# Editing a nanobody against ribosomal protein uL29

The target was uL29, a protein of the large ribosomal subunit, from Holospora.

Target sequence: MKSKQYLMSLASMSDKELFDELLELLKQKANFSFSRKKPQSEISSHRIRLLRRNVARLKMVMRQRKKEN

Starting nanobody: QVQLQESGGGLVQAGGSLRLSCTVSGRTFATDALGWFRQAAGKGREFVAAMYGGSGSTYHTDSVKGRFTISKDSAKNTMYLQMNSLKPEDTAVYYCAHFPEFWLSRVPSLYDNWGQGTQVTVSS

The two are predicted to dock like this:
């Protein structure tokens, strides 16, 4: 259910909005990678997996649009 | 259960400024994201800006970049939206929303709790 709602939201976004969203997720992924060296990480592994999955979903939607256009 | 209370809305002339507040109860927002969305009459909810409470990292939609600034007061568990150079197109009900993750998103369905909203009206 949440996964389907997320994909439907992505499908309704403009190309500019999709690109901006992807850049934001990649920025936060990179920031997390730098901060993992700290001994007091508050971010659990399942939250990181969710971020990675949403990056993959964004990339998939963007690739599909390129094939259709 | 996370509860959100917006305040600071009102009527202002074009070119003016307002500061909105969103106070969070039931959870510290230091490990979560908070977002601002707005809904103009007859339209859907539009992403405005978001902040991650941990790092203070921010994400703004293009139409508000340079005019709106998001900030926090961690002691008060409160996020602010400073709105400068307001335009009639900014007229909307502004909602604060909570996302229990460390990353930011413009997708409303990811946000699990919403405030009741505060009206901002910008006259020409």
């Amino acid at each position: 259910m949440k996964s389907k709602q997320y994909l439907m939201s992505l499908a309704s976004m403009s190309d500019k909005e999709l690109f901006d969203e992807l850049l934001e997720l990649l920025k936060q992924k990179a920031n997390f990678s730098f901060s993992r060296k700290k001994p007091q990480s508050e971010i659990s592994s399942h939250r990181i997996r969710l971020l990675r999955r949403n990056v993959a979903r964004l990339k998939m939607v963007m690739r599909q649009r390129k094939k259709e256009n | 259960q996370v509860q959100l209370q917006e305040s600071g809305g009102g009527l202002v002339q074009a070119g003016g400024s307002l500061r909105l507040s969103c106070t969070v109860s039931g959870r510290t927002f230091a490990t979560d994201a908070l977002g601002w969305f707005r809904q103009a009459a007859g339209k859907g909810r539009e992403f405005v800006a978001a902040m991650y409470g941990g790092s203070g990292s921010t994400y703004h939609t293009d139409s508000v970049k340079g005019r709106f600034t998001i900030s926090k007061d961690s002691a008060k568990n409160t996020m602010y939206l400073q709105m400068n150079s307001l335009k009639p197109e900014d007229t909307a009900v502004y909602y604060c929303a909570h996302f229990p993750e460390f990353w930011l998103s413009r997708v409303p369905s990811l946000y699990d709790n919403w405030g009741q909203g505060t009206q901002v009206t910008v006259s020409s």

The site was largely helical. It included an acidic stretch of the target (E17, D20, E21, E24), hydrophobic side chains (Y6, M13, L25, L50, L51), and the polar Q28 and R47. Residues are numbered sequentially along each chain, not by an antibody scheme, and all edits were to the binder.

All structures and binding effects here came from computation rather than experiment. Each candidate was compared with the parent sequence, the best design up to that point.

## R to L at position 106, V to Y at position 107

In CDR3, R106 lay against target M13, E17 and E21, its backbone hydrogen bonding to E21, while V107 touched target Y6 and M13. Predicted affinity decreased sharply, and the candidate could not be placed reliably. Losing a positive charge beside the glutamates, or crowding position 107, may have been responsible.

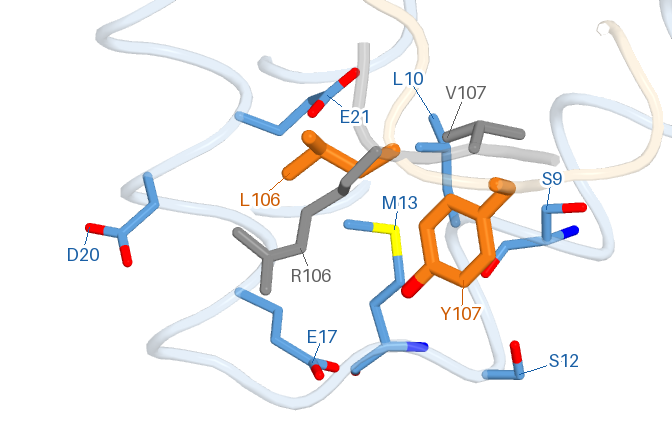
R to L at 106 and V to Y at 107, overlaid on the parent pose near target M13, E17 and E21, with old side chains gray, new ones orange and target residues blue. Dashes in these pictures mark polar contacts in a single prediction; the text counts only contacts that most of the models share.

## P to Q at position 100, S to N at position 105

In CDR3, P100 grazed target R47 and S105 hydrogen bonded to target E21. This candidate was a much poorer predicted binder, with no dependable binding geometry. Proline may have braced the loop, and asparagine may have been too long to reproduce the serine's bond.

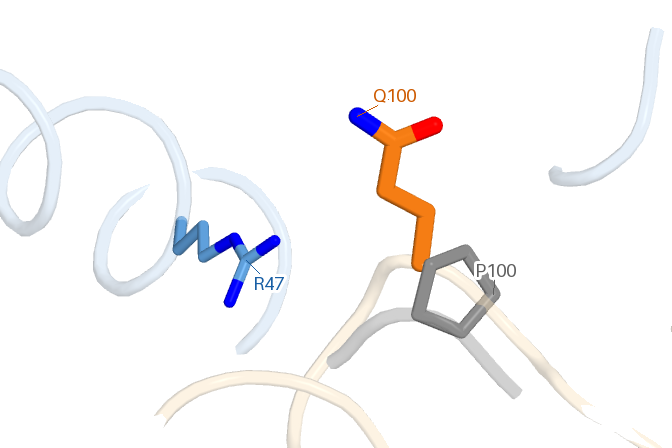
P to Q at 100, beside target R47.

## F to G at position 102, L to A at position 110

F102 in CDR3 rested among target F32, I43, R47, I48 and L51, and L110 against target Y6. The pair was computed to be unfavorable. G102 only brushed R47, while A110 still reached Y6. Binder Y52 gained a hydrogen bond to target Q28, but binder T31, T58 and Y59 each lost one. The cost could have come from either truncation or from this rearrangement.

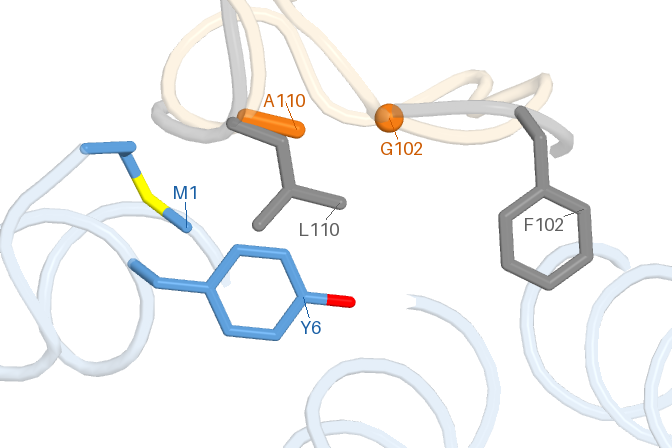
F to G at 102 and L to A at 110, with the old binder overlaid on the new pose and target M1 and Y6 drawn.

## T to F at position 31, L to I at position 110

The backbone of T31 in CDR1 hydrogen bonded to target R47, and L110 contacted target Y6. Predicted affinity fell steeply, and no convincing complex emerged. A bulky ring might have displaced CDR1, or isoleucine's earlier branch might have fitted Y6 badly.

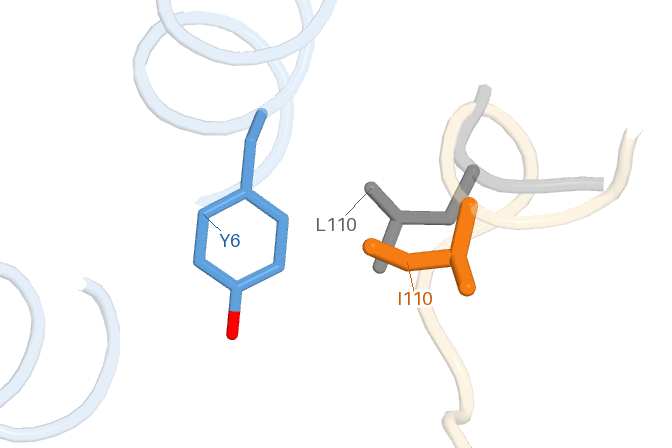
L to I at 110, beside target Y6.

## W to M at position 103, L to Y at position 110

W103 in CDR3 spanned target L25, Q28, L50 and L51, while L110 met target Y6. The edits were computed to be strongly unfavorable, leaving the binder's placement uncertain. Flexible methionine probably replaced a flat ring poorly, though the larger residue at 110 could also have interfered.

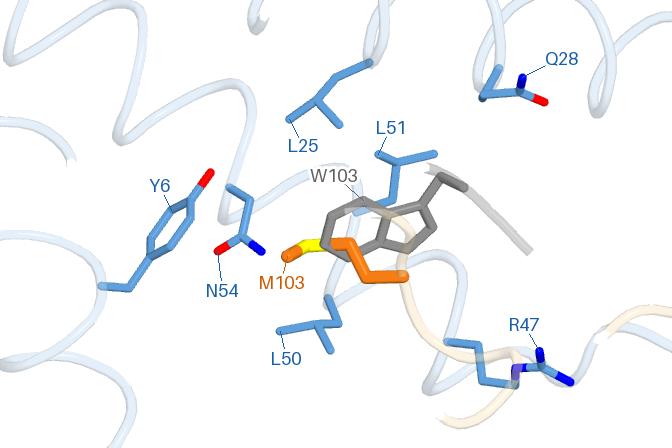
W to M at 103, overlaid on the parent pose among target L25, Q28, L50 and L51.

## T to N at position 58, R to Y at position 106

T58 in CDR2 made a backbone hydrogen bond to target K27, and R106 ran along target M13, E17 and E21. The result was a far poorer predicted binder without a trustworthy pose. A backbone bond need not depend on the side chain, so the lost charge at 106 seemed the likelier cause.

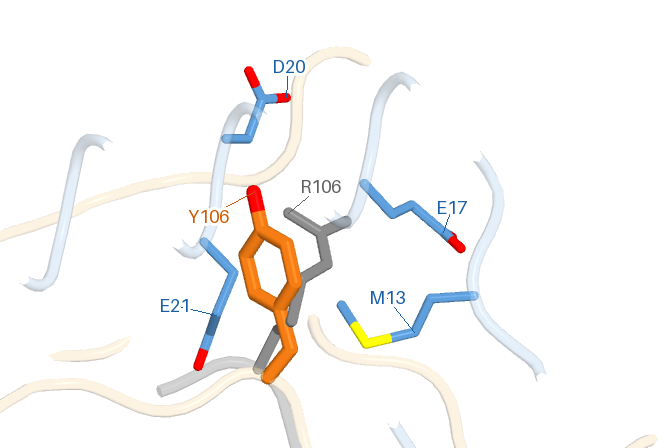
R to Y at 106, overlaid on the parent pose near target M13, E17 and E21.

## S to R at position 57, L to H at position 104

S57 in CDR2 hydrogen bonded to target Q28, and L104 in CDR3 leaned on target E24. Predicted affinity dropped greatly, and the complex was poorly defined. Arginine may not have fitted the serine's space, and histidine may have packed less well than leucine.

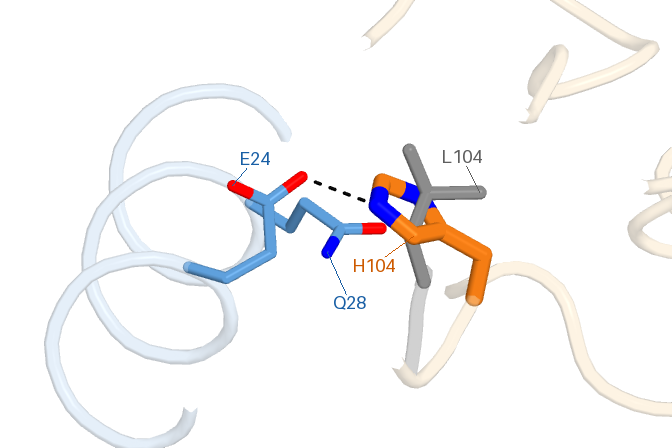
L to H at 104, near target E24 and Q28.

## R to K at position 106, V to G at position 107

R106 contacted target M13, E17 and E21, and V107 covered target Y6 and M13. This pair was computed to be highly unfavorable and gave no reliable pose. Lysine kept the charge, suggesting that arginine's shape, valine's packing or both also mattered.

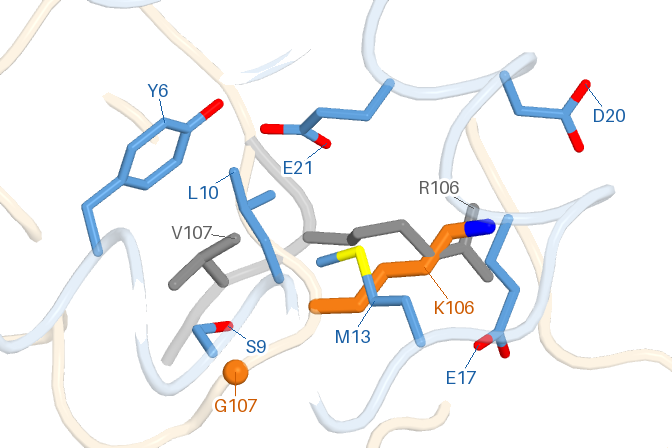
R to K at 106 and V to G at 107, near target Y6, M13, E17 and E21.

## P to I at position 108, S to K at position 109

In CDR3, P108 had no lasting target contact, and S109 skimmed target Q5, Y6 and S9. Predicted affinity increased, and the candidate became the parent sequence. K109 reached target M1, binder Y59 gained packing on target D20, and I108 remained without a steady partner. Lysine's longer reach may have helped, as might a change in loop shape on removing proline.

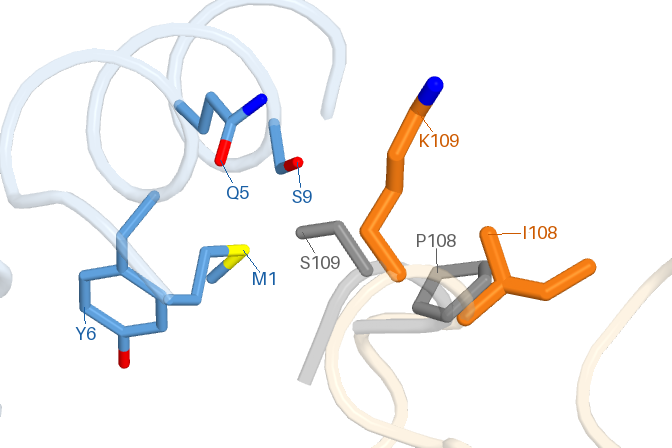
P to I at 108 and S to K at 109, near target M1, Q5, Y6 and S9.

## Y to H at position 52, S to Y at position 105

Y52 in CDR2 lightly touched target I43, while S105 hydrogen bonded to target E21. The candidate was a much poorer predicted binder, with no settled position on the target. Tyrosine was plausibly too large for the serine's place, although the edit at 52 may have contributed.

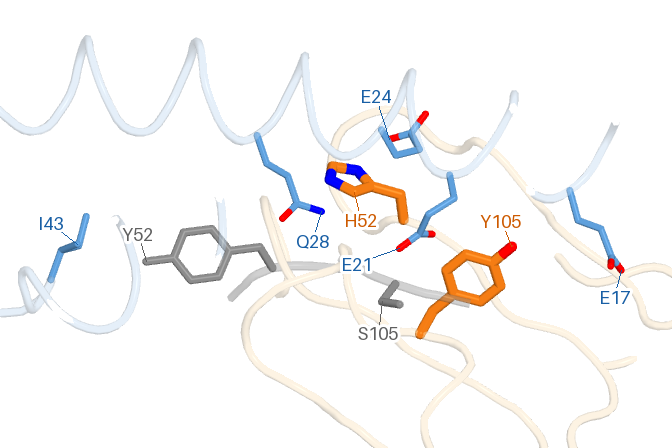
Y to H at 52 and S to Y at 105, with target E21, E24, Q28 and I43.

## Y to R at position 59, W to L at position 103

Y59 in CDR2 lay across target D20, E21 and E24, hydrogen bonding to both the side chain and backbone of E21. W103 covered target L25, Q28, L50 and L51. Predicted affinity decreased heavily, and no credible pose was found. Despite arginine's complementary charge and leucine's hydrophobicity, one or both positions apparently needed a ring.

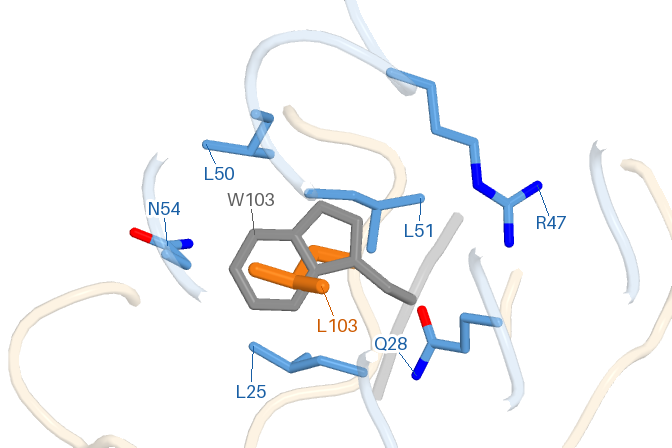
W to L at 103, among target L25, Q28, L50 and L51.

## E to S at position 101, F to G at position 102

E101 in CDR3 formed a salt bridge with target R47, and F102 nestled among target F32, I43, R47, I48 and L51. This candidate was a better predicted binder, and both edits were carried forward.

S101 and G102 each hydrogen bonded to R47 through the backbone. Binder Y52 also bonded to R47 and packed against target F32, while binder S57, T58 and P100 lost hydrogen bonds. Smaller side chains may have let R47 settle against the loop. The same glycine had fared worse alongside A110 in an earlier parent, so its effect seemed to depend on context.

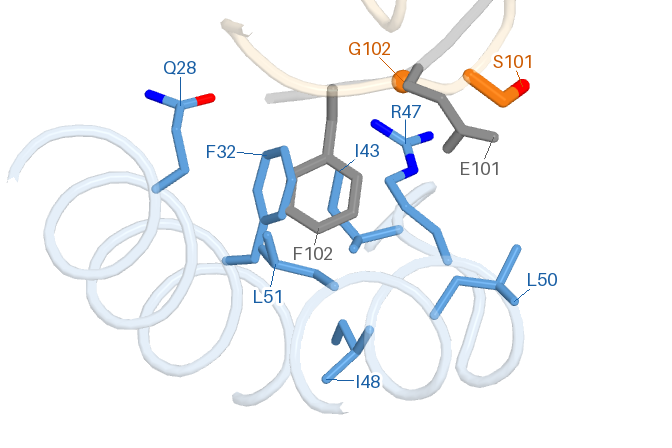
E to S at 101 and F to G at 102, near target F32, I43, R47 and L51.

## T to H at position 58, Y to L at position 59

T58 now only grazed target E24 and K27, whereas Y59 retained its packing and its bonds to target E21. The edits were computed to be very unfavorable, and the binding geometry became uncertain. Losing tyrosine's ring and hydroxyl was the more likely cause.

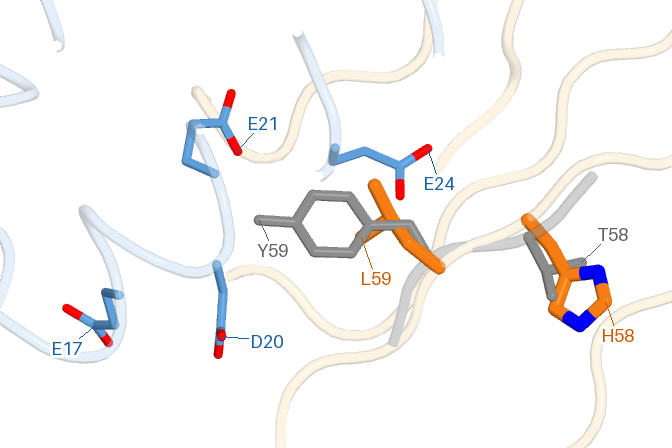
T to H at 58 and Y to L at 59, overlaid on the parent pose near target D20, E21 and E24.

## T to P at position 31, Y to E at position 59

T31 touched target E42 and bonded through its backbone to target R47, while Y59 lay on the target's acidic stretch. Predicted affinity decreased substantially, and the binder shifted. P31 made no steady contact. E59 formed a salt bridge with target K27 but sat near target E24, probably at an electrostatic cost. The salt bridge between binder D62 and target K16 also disappeared.

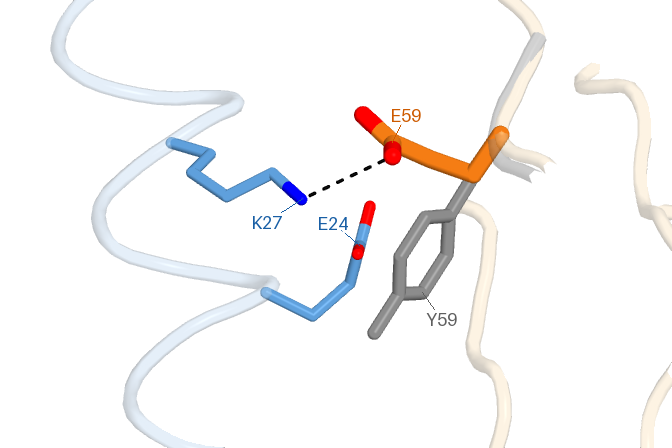
Y to E at 59, near target E24 and K27, with the old binder overlaid on the new pose.

## Y to W at position 52, S to D at position 105

Y52 contacted target F32 and hydrogen bonded to target R47, and S105 bonded to target E21. The candidate was a far poorer predicted binder that could not be positioned with confidence. Aspartate would be expected to repel E21, and tryptophan lacked the hydroxyl that could accept a bond from R47.

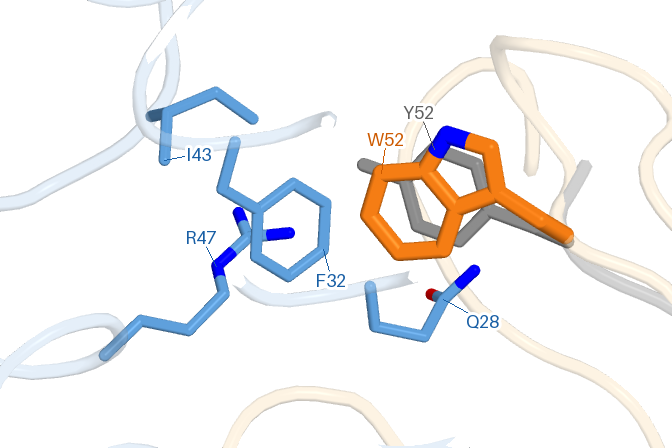
Y to W at 52, overlaid on the parent pose near target F32, I43 and R47.

## G to N at position 102, R to Y at position 106

The G102 backbone bonded to target R47. R106 kept its contacts with target M13 and E21 and now formed a salt bridge with target E17. Predicted affinity fell markedly, with no dependable pose. Tyrosine could not supply that salt bridge, and asparagine may have disturbed the loop around R47.

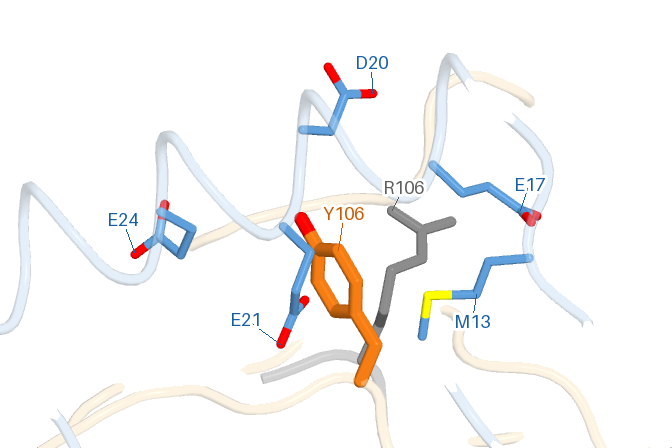
R to Y at 106, overlaid on the parent pose near target M13, E17 and E21.

## L to E at position 104, K to R at position 109

L104 packed against target E24 and Q28, with a backbone hydrogen bond to Q28, and K109 just reached target S9. The pair was computed to be strongly unfavorable, and no clear binding mode remained. A new negative charge beside E24 was a likelier cause than the conservative edit at 109.

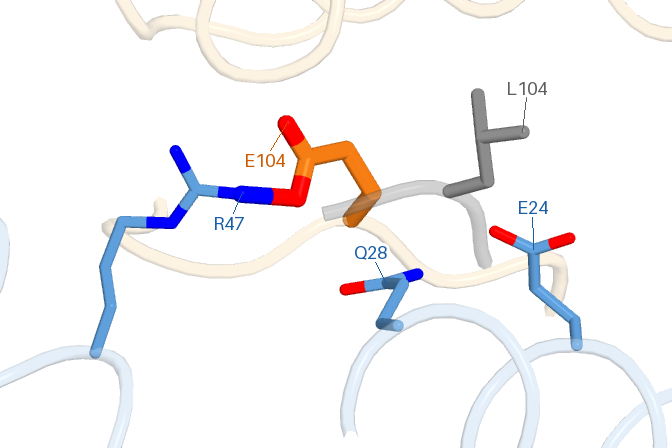
L to E at 104, near target E24, Q28 and R47.

## T to V at position 31, Y to Q at position 59

T31 contacted target E42 and R47, and Y59 spanned target D20, E21 and E24. This was a much poorer predicted binder. V31 preserved the threonine's contacts, but Q59 touched only E24 and made neither bond to E21. That pointed to the missing tyrosine as the main cost.

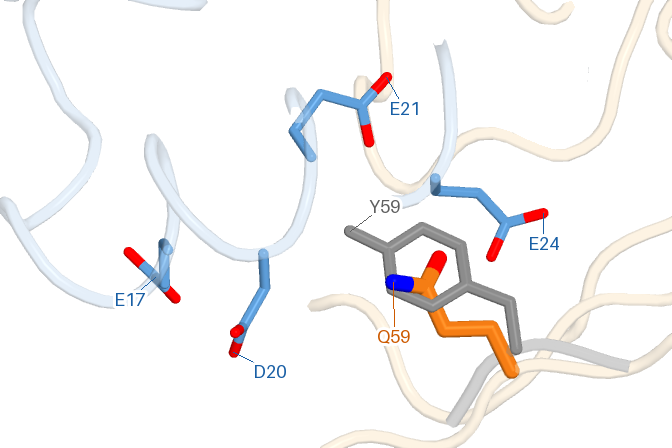
Y to Q at 59, near target D20, E21 and E24.

## A to V at position 33, W to Y at position 103

A33 in CDR1 had no persistent target contact, and W103 lay against target Q28, F32, R47, L50 and L51. Predicted affinity increased, and both edits were kept. Y103 packed on target L25, R47, L50 and L51 and added a hydrogen bond to target N54. Binder F99 gained contact with L50, though binder Y59 lost its bond to the E21 backbone. Keeping a ring while adding a hydroxyl probably helped. V33 made no steady contact, but an indirect contribution could not be excluded.

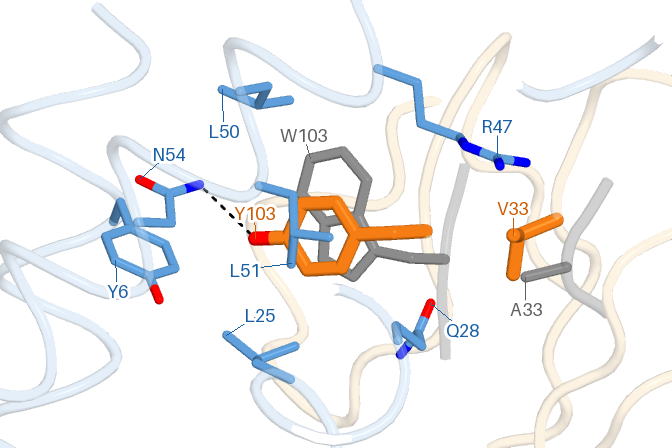
A to V at 33 and W to Y at 103, with target L25, R47, L50, L51 and N54.

## The final design

The last candidate was the best overall, a far better predicted binder than the start, with a confidently modelled interface. It carried V33, S101, G102, Y103, I108 and K109.

Final sequence: QVQLQESGGGLVQAGGSLRLSCTVSGRTFATDVLGWFRQAAGKGREFVAAMYGGSGSTYHTDSVKGRFTISKDSAKNTMYLQMNSLKPEDTAVYYCAHFPSGYLSRVIKLYDNWGQGTQVTVSS

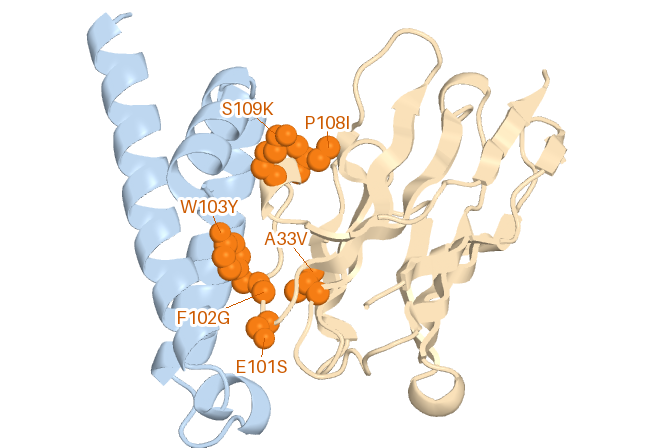
The final complex, with the target pale blue, the binder pale orange and side chains that differ from the start as orange spheres.

## What the target wants from a binder

Because edits came in pairs, preferences at single positions remained inferences. On the target's acidic stretch, the predictions favored binder Y59, a small hydroxyl at 105 and arginine at 106, all engaging target E21. They favored hydrophobic residues at 104, against target Q28, and at 107 and 110, against target Y6, with lysine at 109 near target Q5 and S9.

Over target L25, L50 and L51, the predictions favored an aromatic residue at 103, with tyrosine also reaching target N54. Around target R47, they favored binder Y52 and the small pair S101 and G102.

They disfavored acidic residues at 59, 104 or 105, bulkier side chains at 105, nonaromatic residues at 103, and every tested replacement of Y59 or R106.